# Reading a minibinder's interface with a Sphingobacterium DUF4625 protein

The starting design is an 84-residue minibinder that lays two long helices against a DUF4625 domain-containing protein from Sphingobacterium. The two ends of the binder meet a mostly hydrophobic helix near the target's N-terminus, while its middle lies across the target's strands and neighboring loops. Every structure and every change in binding here comes from prediction, not measurement.

Target sequence: MRTLTKYAIAALMLSTVTGCKKDKENIDTEKPQIDISWGSAFPKQCSEVKRGTSFTFRARLSDNVALGSYSLNVHHNFDHHSHSTEVEECPLDPVKTPVAPFVYVKTVNISGQPRQYDAQLDIEVPATVDPGNYHFMIQVTDQSGWSLQKGISIRIVE

Starting binder: SLLEEKLEELKTFQDRKQQTQEAIQNAKDYKGYQSDDDEEYMEQYRLQMRKLNGHLAIANRQIATTKIQITLVKIAIYILFYAD

Each mutant is built from the running best and compared with it. Mutations are always in the binder.

## The target's N-terminal helix and the loop at Gln143

How would you rate Leu80Ile: helpful, harmful or neutral? Neutral, by prediction. Leu80, near the end of the binder's second helix, rests against target Tyr7 and Ala10, and isoleucine keeps both contacts. The patch seems to accept either shape of hydrophobic side chain. The starting design remains the running best.

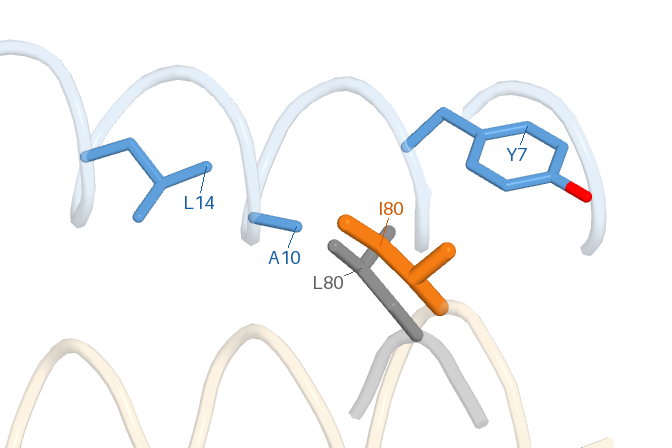
Leu80Ile beside target Tyr7, Ala10 and Leu14, with the old side chain in gray, the new one in orange and target residues in blue. Each close-up shows one of several predicted models, with close polar atoms joined by dashes; a bond that most other predictions lack is treated as absent in the text.

If we swap in Ile58Lys, does the binder hold the target any differently? Yes, it is predicted to hold on better. Ile58, in the second helix, has no lasting contact with the target, whereas lysine reaches the backbone of target Gln143 with a hydrogen bond. Elsewhere, binder Asp15 eases away from target Trp146. The new bond may contribute, or a polar side chain may simply suit this spot better than a hydrophobic one. Lys58 is carried forward.

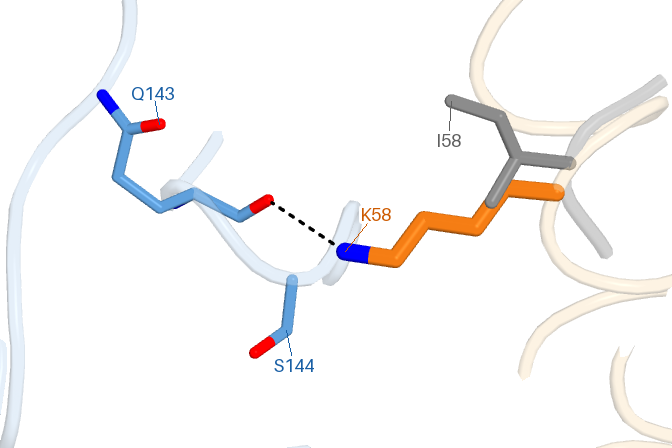
Ile58Lys with target Gln143 and Ser144.

Would Asp84Ala be a gain or a loss for binding? Neither, as computed. The binder's last residue makes a backbone-to-backbone hydrogen bond with target Met1, and alanine makes no persistent contact. A bond between two chain ends, which are often mobile, is probably worth little. Asp84 stays.

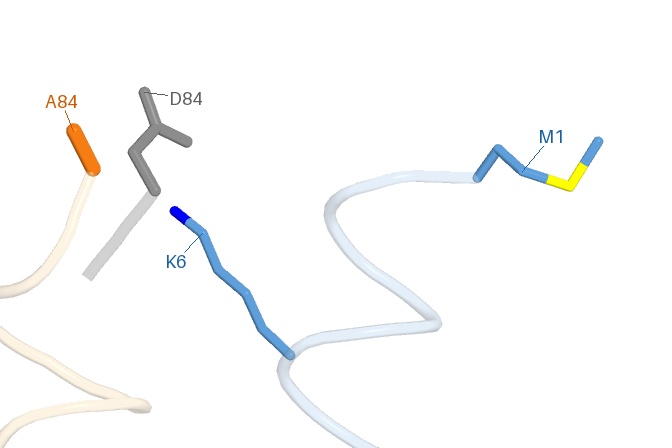
Asp84Ala with target Met1 and Lys6.

Can you tell whether Ile79Val damages the interface? Binding is expected to hold. Binder Ile79 lies against target Lys6 and Met13, while valine, one carbon smaller, reaches only Lys6. A small trim that keeps the side chain hydrophobic appears tolerable, but it brings no advantage and is not kept.

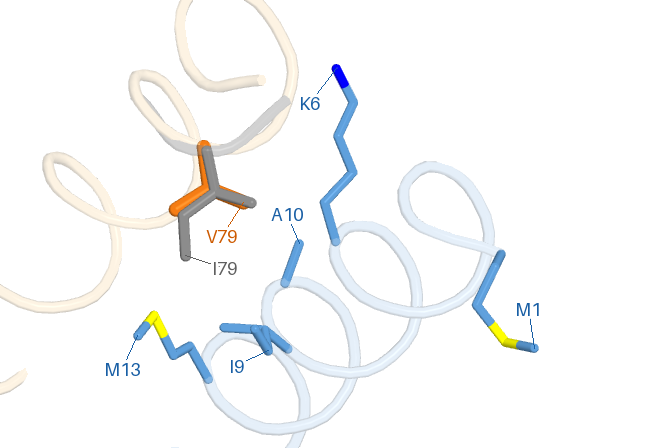
Ile79Val with target Lys6, Ile9, Ala10 and Met13.

## The strand face and the contacts beyond it

Imagine a binder that differs from the running best only by Tyr41Phe. How would its affinity compare? The predicted affinity is roughly unchanged. From the second helix, either ring covers Val103 and Val105 on the target, which suggests that the tyrosine hydroxyl adds little. Tyr41 remains.

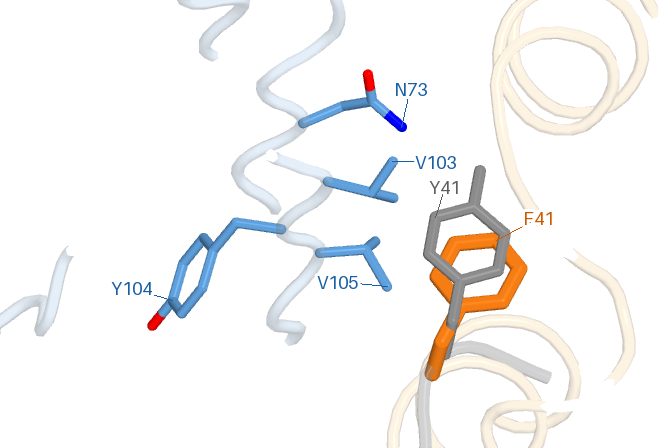
Tyr41Phe with target Asn73, Val103, Tyr104 and Val105.

Does Val73Tyr + Ile79Glu help, hurt or make no difference? It hurts predicted binding. Both positions face the target's N-terminal helix. Tyr73 keeps valine's contact with target Val17 and adds Leu14. Glu79 gives up the packing against target Lys6 and Met13, leaving a backbone hydrogen bond to Lys6. Binder Gln69 and Leu72 also come off target Val17, and binder Leu2 off target Thr18.

The bulky ring might wedge the helices apart, or the charge might fit badly on a hydrophobic surface. This mutant alone cannot separate the two, and neither mutation is kept.

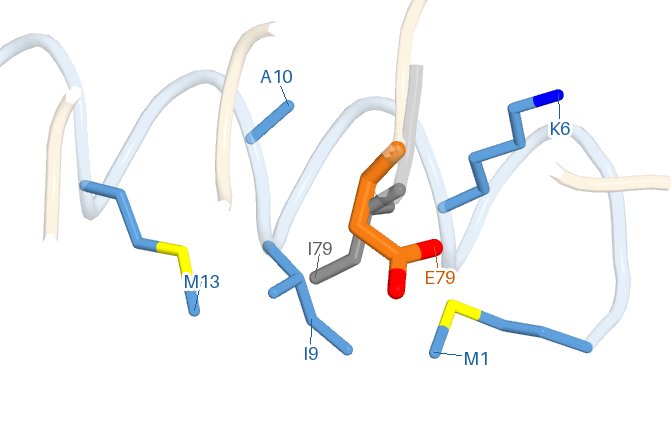
Ile79Glu, one mutation of the pair, with target Lys6, Ile9, Ala10 and Met13.

With Tyr30Asp swapped in, does the binder's hold change? Yes, the modelled hold weakens. Tyr30, in the first helix, nestles among target Asn73, His75, His83, Met137 and Gln149, and hydrogen bonds to the last of these. Aspartate retains only the packing against Asn73 and bonds to His75. Nearby, binder Tyr33 loses its links to target Asp79 and His81, although binder Gln19 gains a bond to target Ser147. A short, charged side chain probably cannot fill the space that the ring covers. Tyr30 stays.

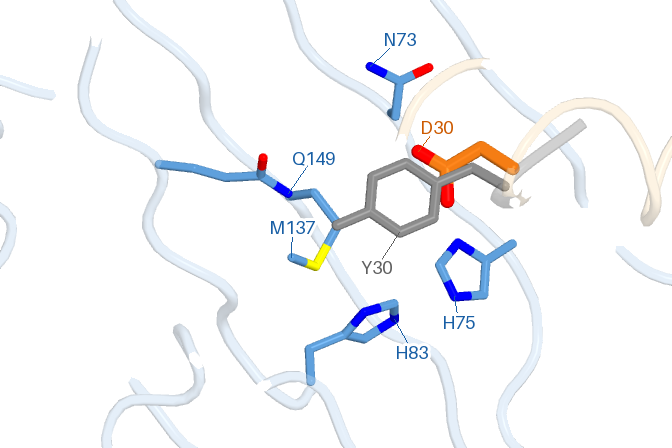
Tyr30Asp with target Asn73, His75, His83, Met137 and Gln149.

Is Lys58Arg a gain or a loss? Neither one, the prediction says. Both side chains are long, positively charged donors, and both bond to the backbone of target Gln143. They look interchangeable here, and the running best keeps lysine.

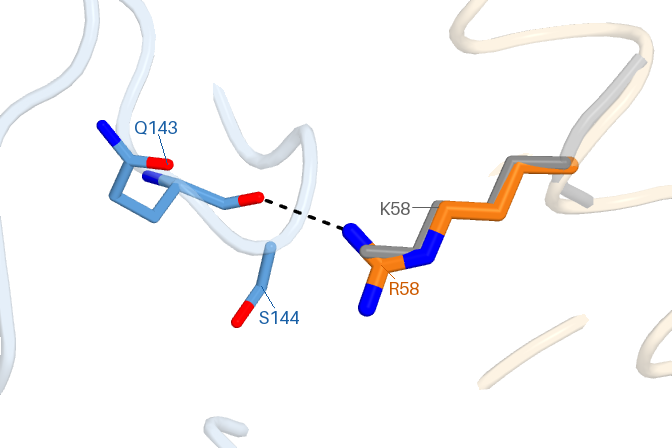
Lys58Arg with target Gln143 and Ser144.

Does Ile79Glu on its own damage the interface? Yes, binding is predicted to suffer. Where isoleucine lies against target Lys6 and Met13, glutamate only grazes Lys6 and forms no salt bridge with it. Valine also lets go of Met13 without penalty, so the likelier problem is a charge in place of a hydrophobic group. This mutation could account for the earlier pair's loss, though Val73Tyr alone remains untested. Ile79 is retained.

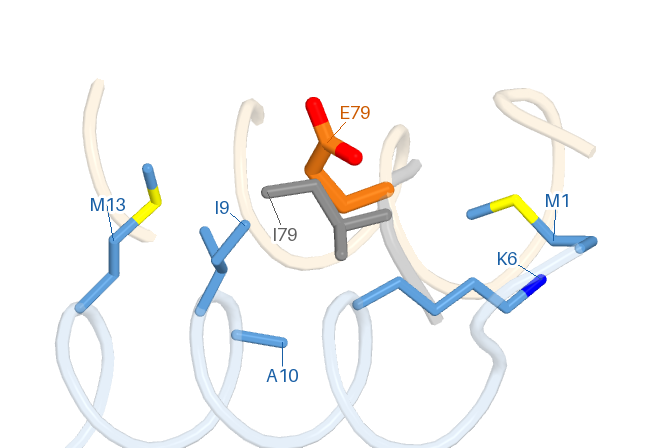
Ile79Glu with target Met1, Lys6, Ile9, Ala10 and Met13.

## Around target Trp146 and across the strands

Picture the running best with only Asp15Val + Lys51His changed. Where would its affinity stand? Lower, as computed. In the first helix, Val15 settles against target Trp146, which Asp15 only brushes. In the second, Lys51 lies along target Thr107 and hydrogen bonds to Asn109, while histidine makes only glancing contact with those two and Ser69. Losing lysine's reach plausibly outweighs the new packing, but neither mutation is tested alone. Both are dropped.

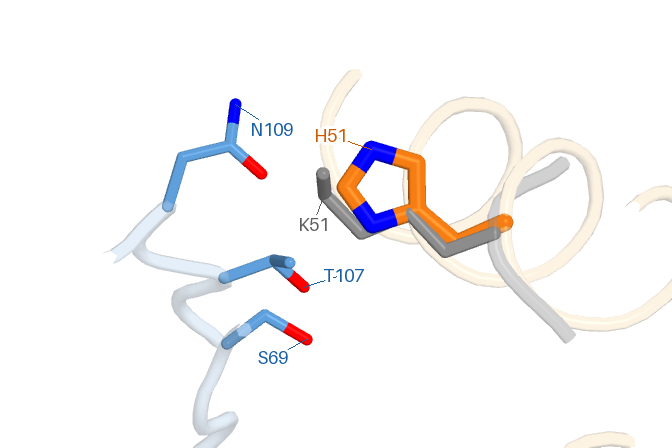
Lys51His, one mutation of the pair, with target Ser69, Thr107 and Asn109.

What is your rating for Gln19Asn: helps, hurts or neutral? It helps, and the predicted gain is large. Gln19, in the first helix, leans on target Trp146 and Ser147 and bonds to the Ser147 backbone. Asparagine keeps the Trp146 contact and the backbone bond, and trades packing against Ser147 for a second hydrogen bond to it. Binder Asn26 now meets target Gln149, and binder Gln48 meets target Ser71, while binder Ala76 leaves target Met13.

One methylene shorter, the amide seems better placed to pair with the serine and may let the binder sit closer to the strands. Asn19 joins Lys58 in the running best.

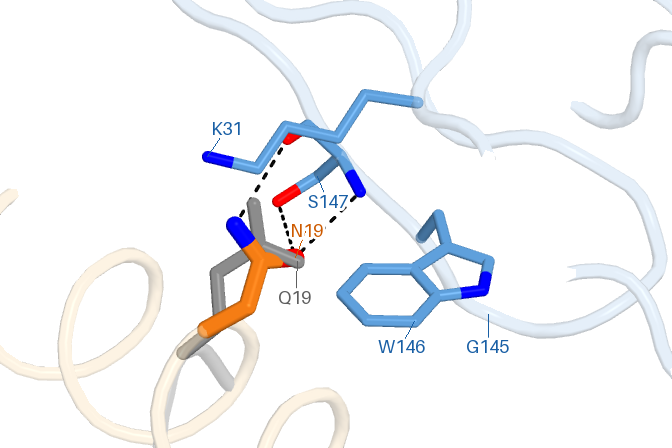
Gln19Asn with target Lys31, Gly145, Trp146 and Ser147.

If we bring in Asn19Gln + Tyr30His, does the binder grip any differently? Yes, its predicted grip is far weaker. Gln19 still touches target Trp146 but makes neither bond to Ser147. His30 contacts target Asn73, Val74 and His75, bonding to His75 and the Tyr104 backbone, yet gives up His83, Met137 and Gln149. Binder Tyr33 shifts from target Asp79 and His81 toward Val103, and binder Gln48 gains a bond to target Asn73.

Undoing the favorable asparagine probably explains part of the fall, and histidine's share is unknown. New hydrogen bonds evidently need not repay lost ones. The running best stands.

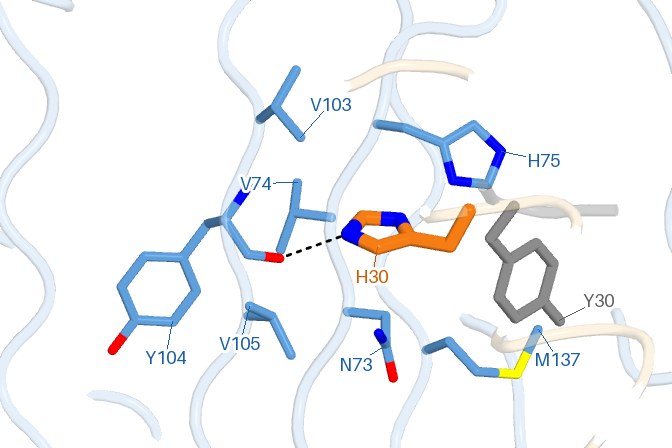
Tyr30His, one mutation of the pair, with target Asn73, Val74, His75, Tyr104 and Met137.

## Where the binder's helices meet loop, helix and strand

Would Lys58Thr count as a gain or a loss? Neither, in the model. Lysine at this stage bonds to the backbone of target Gln143 and Ser144, and threonine has no stable partner. Binder His55 also loses target Thr141, while binder Ala76 regains target Met13.

This sharpens our reading of Ile58Lys. Arginine and threonine each match lysine, so the benefit may come more from replacing isoleucine with something polar than from any particular bond. Lys58 stays.

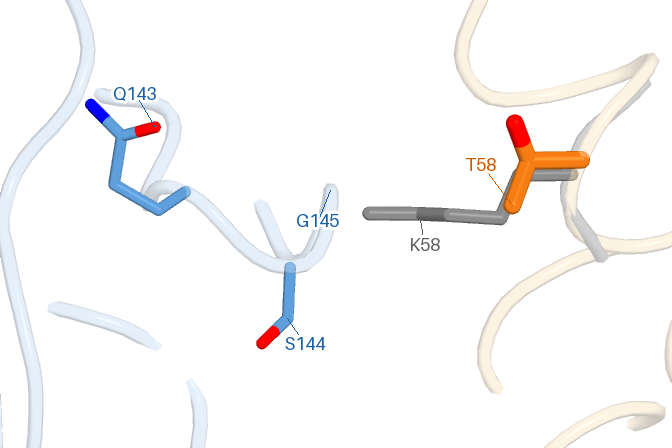
Lys58Thr with target Gln143, Ser144 and Gly145.

Would you say that Leu72Gln harms the interface? No, predicted binding holds. Leu72, in the second helix, touches target Met13 and Val17. Glutamine keeps Val17 and exchanges the Met13 contact for a hydrogen bond to target Thr16. The trade appears even, and leucine remains.

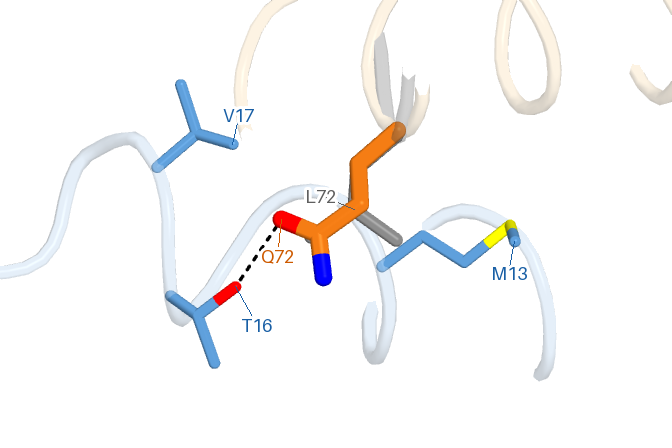
Leu72Gln with target Met13, Thr16 and Val17.

Suppose the only difference from the running best is Arg16His. How would the affinity compare? It is predicted to be far lower. Arg16, in the first helix, stretches along target Ser144, Gly145 and Trp146 and bonds to the Ser144 backbone. Histidine bonds to the backbone of both Ser144 and Gly145, but packs only against Gly145 and Trp146. Binder Lys58 loses its bond to target Gln143, and binder Glu5 gains a salt bridge with target Lys24.

These modest shifts do not explain so large a drop. Arginine's length or positive charge may matter, and Arg16 is retained.

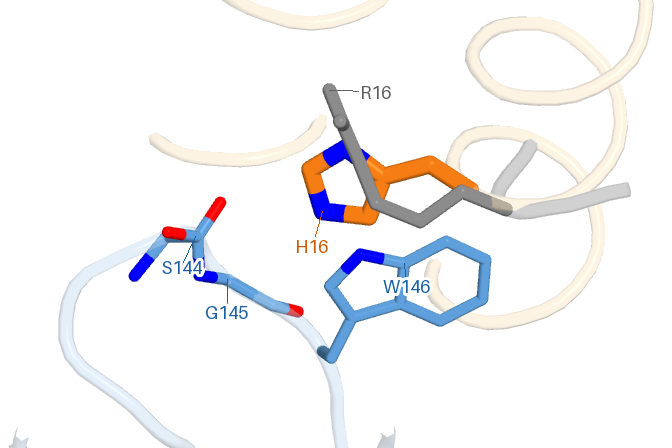
Arg16His with target Ser144, Gly145 and Trp146.

How do you rate Gln34Ile + Gln48Asn: helpful, harmful or neutral? Helpful, by prediction. In the loop between the binder's helices, Gln34 touches target Val103, whereas isoleucine sits against Val105. In the second helix, Asn48 keeps glutamine's contact with target Ser71, adds Thr107 and hydrogen bonds to Gln139.

The neighbors adjust too. Binder Asn26 takes over the bond to target Gln149 from binder Tyr30, and binder Tyr33 loses its bond to target Asp79. Binder Tyr41 reaches target Tyr104, and binder Gln44 adds a backbone bond to target Thr107. Hydrophobic matching at position 34 and a better placed amide at 48 are both plausible causes, but neither is isolated. Both mutations are carried forward.

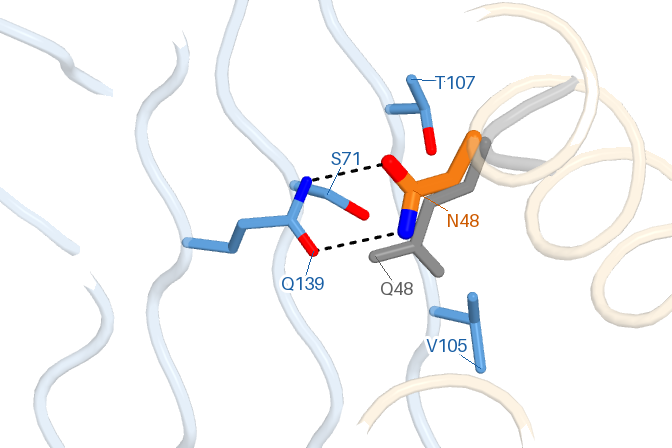
Gln48Asn, one mutation of the pair, with target Ser71, Val105, Thr107 and Gln139.

## The whole interface

The best design overall is the start with Gln19Asn + Gln34Ile + Gln48Asn + Ile58Lys. Its predicted binding is far better than the starting design's, and its interface is modelled with confidence.

Final binder: SLLEEKLEELKTFQDRKQNTQEAIQNAKDYKGYISDDDEEYMEQYRLNMRKLNGHLAKANRQIATTKIQITLVKIAIYILFYAD

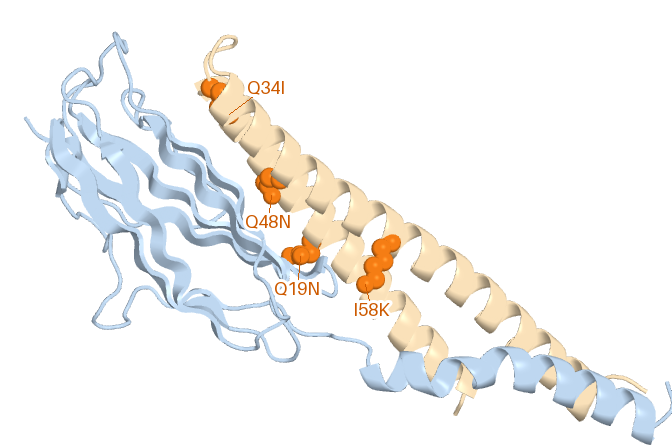
The final complex, with the target in pale blue, the binder in pale orange and side chains that differ from the start as orange spheres.

So what does this target want from a binder? Along target Ser144 to Ser147, the predictions strongly favor a long, positively charged arginine at binder position 16 and the short amide of asparagine at 19. Across the strands they favor tyrosine at binder position 30 and, as a pair, Ile34 and Asn48. Lysine at 51 is probably worth keeping, and either tyrosine or phenylalanine serves at 41. Against the target's N-terminal helix, they favor a hydrophobic residue at binder position 79, while 72, 80 and 84 tolerate the changes tried. Position 58 appears to need only a polar side chain.

The predictions argue against histidine at 16, glutamine at 19, aspartate at 30, isoleucine at 58 and glutamate at 79. Val15, His30, His51 and Tyr73 deserve caution, since each appears only in a pair that is predicted to bind worse.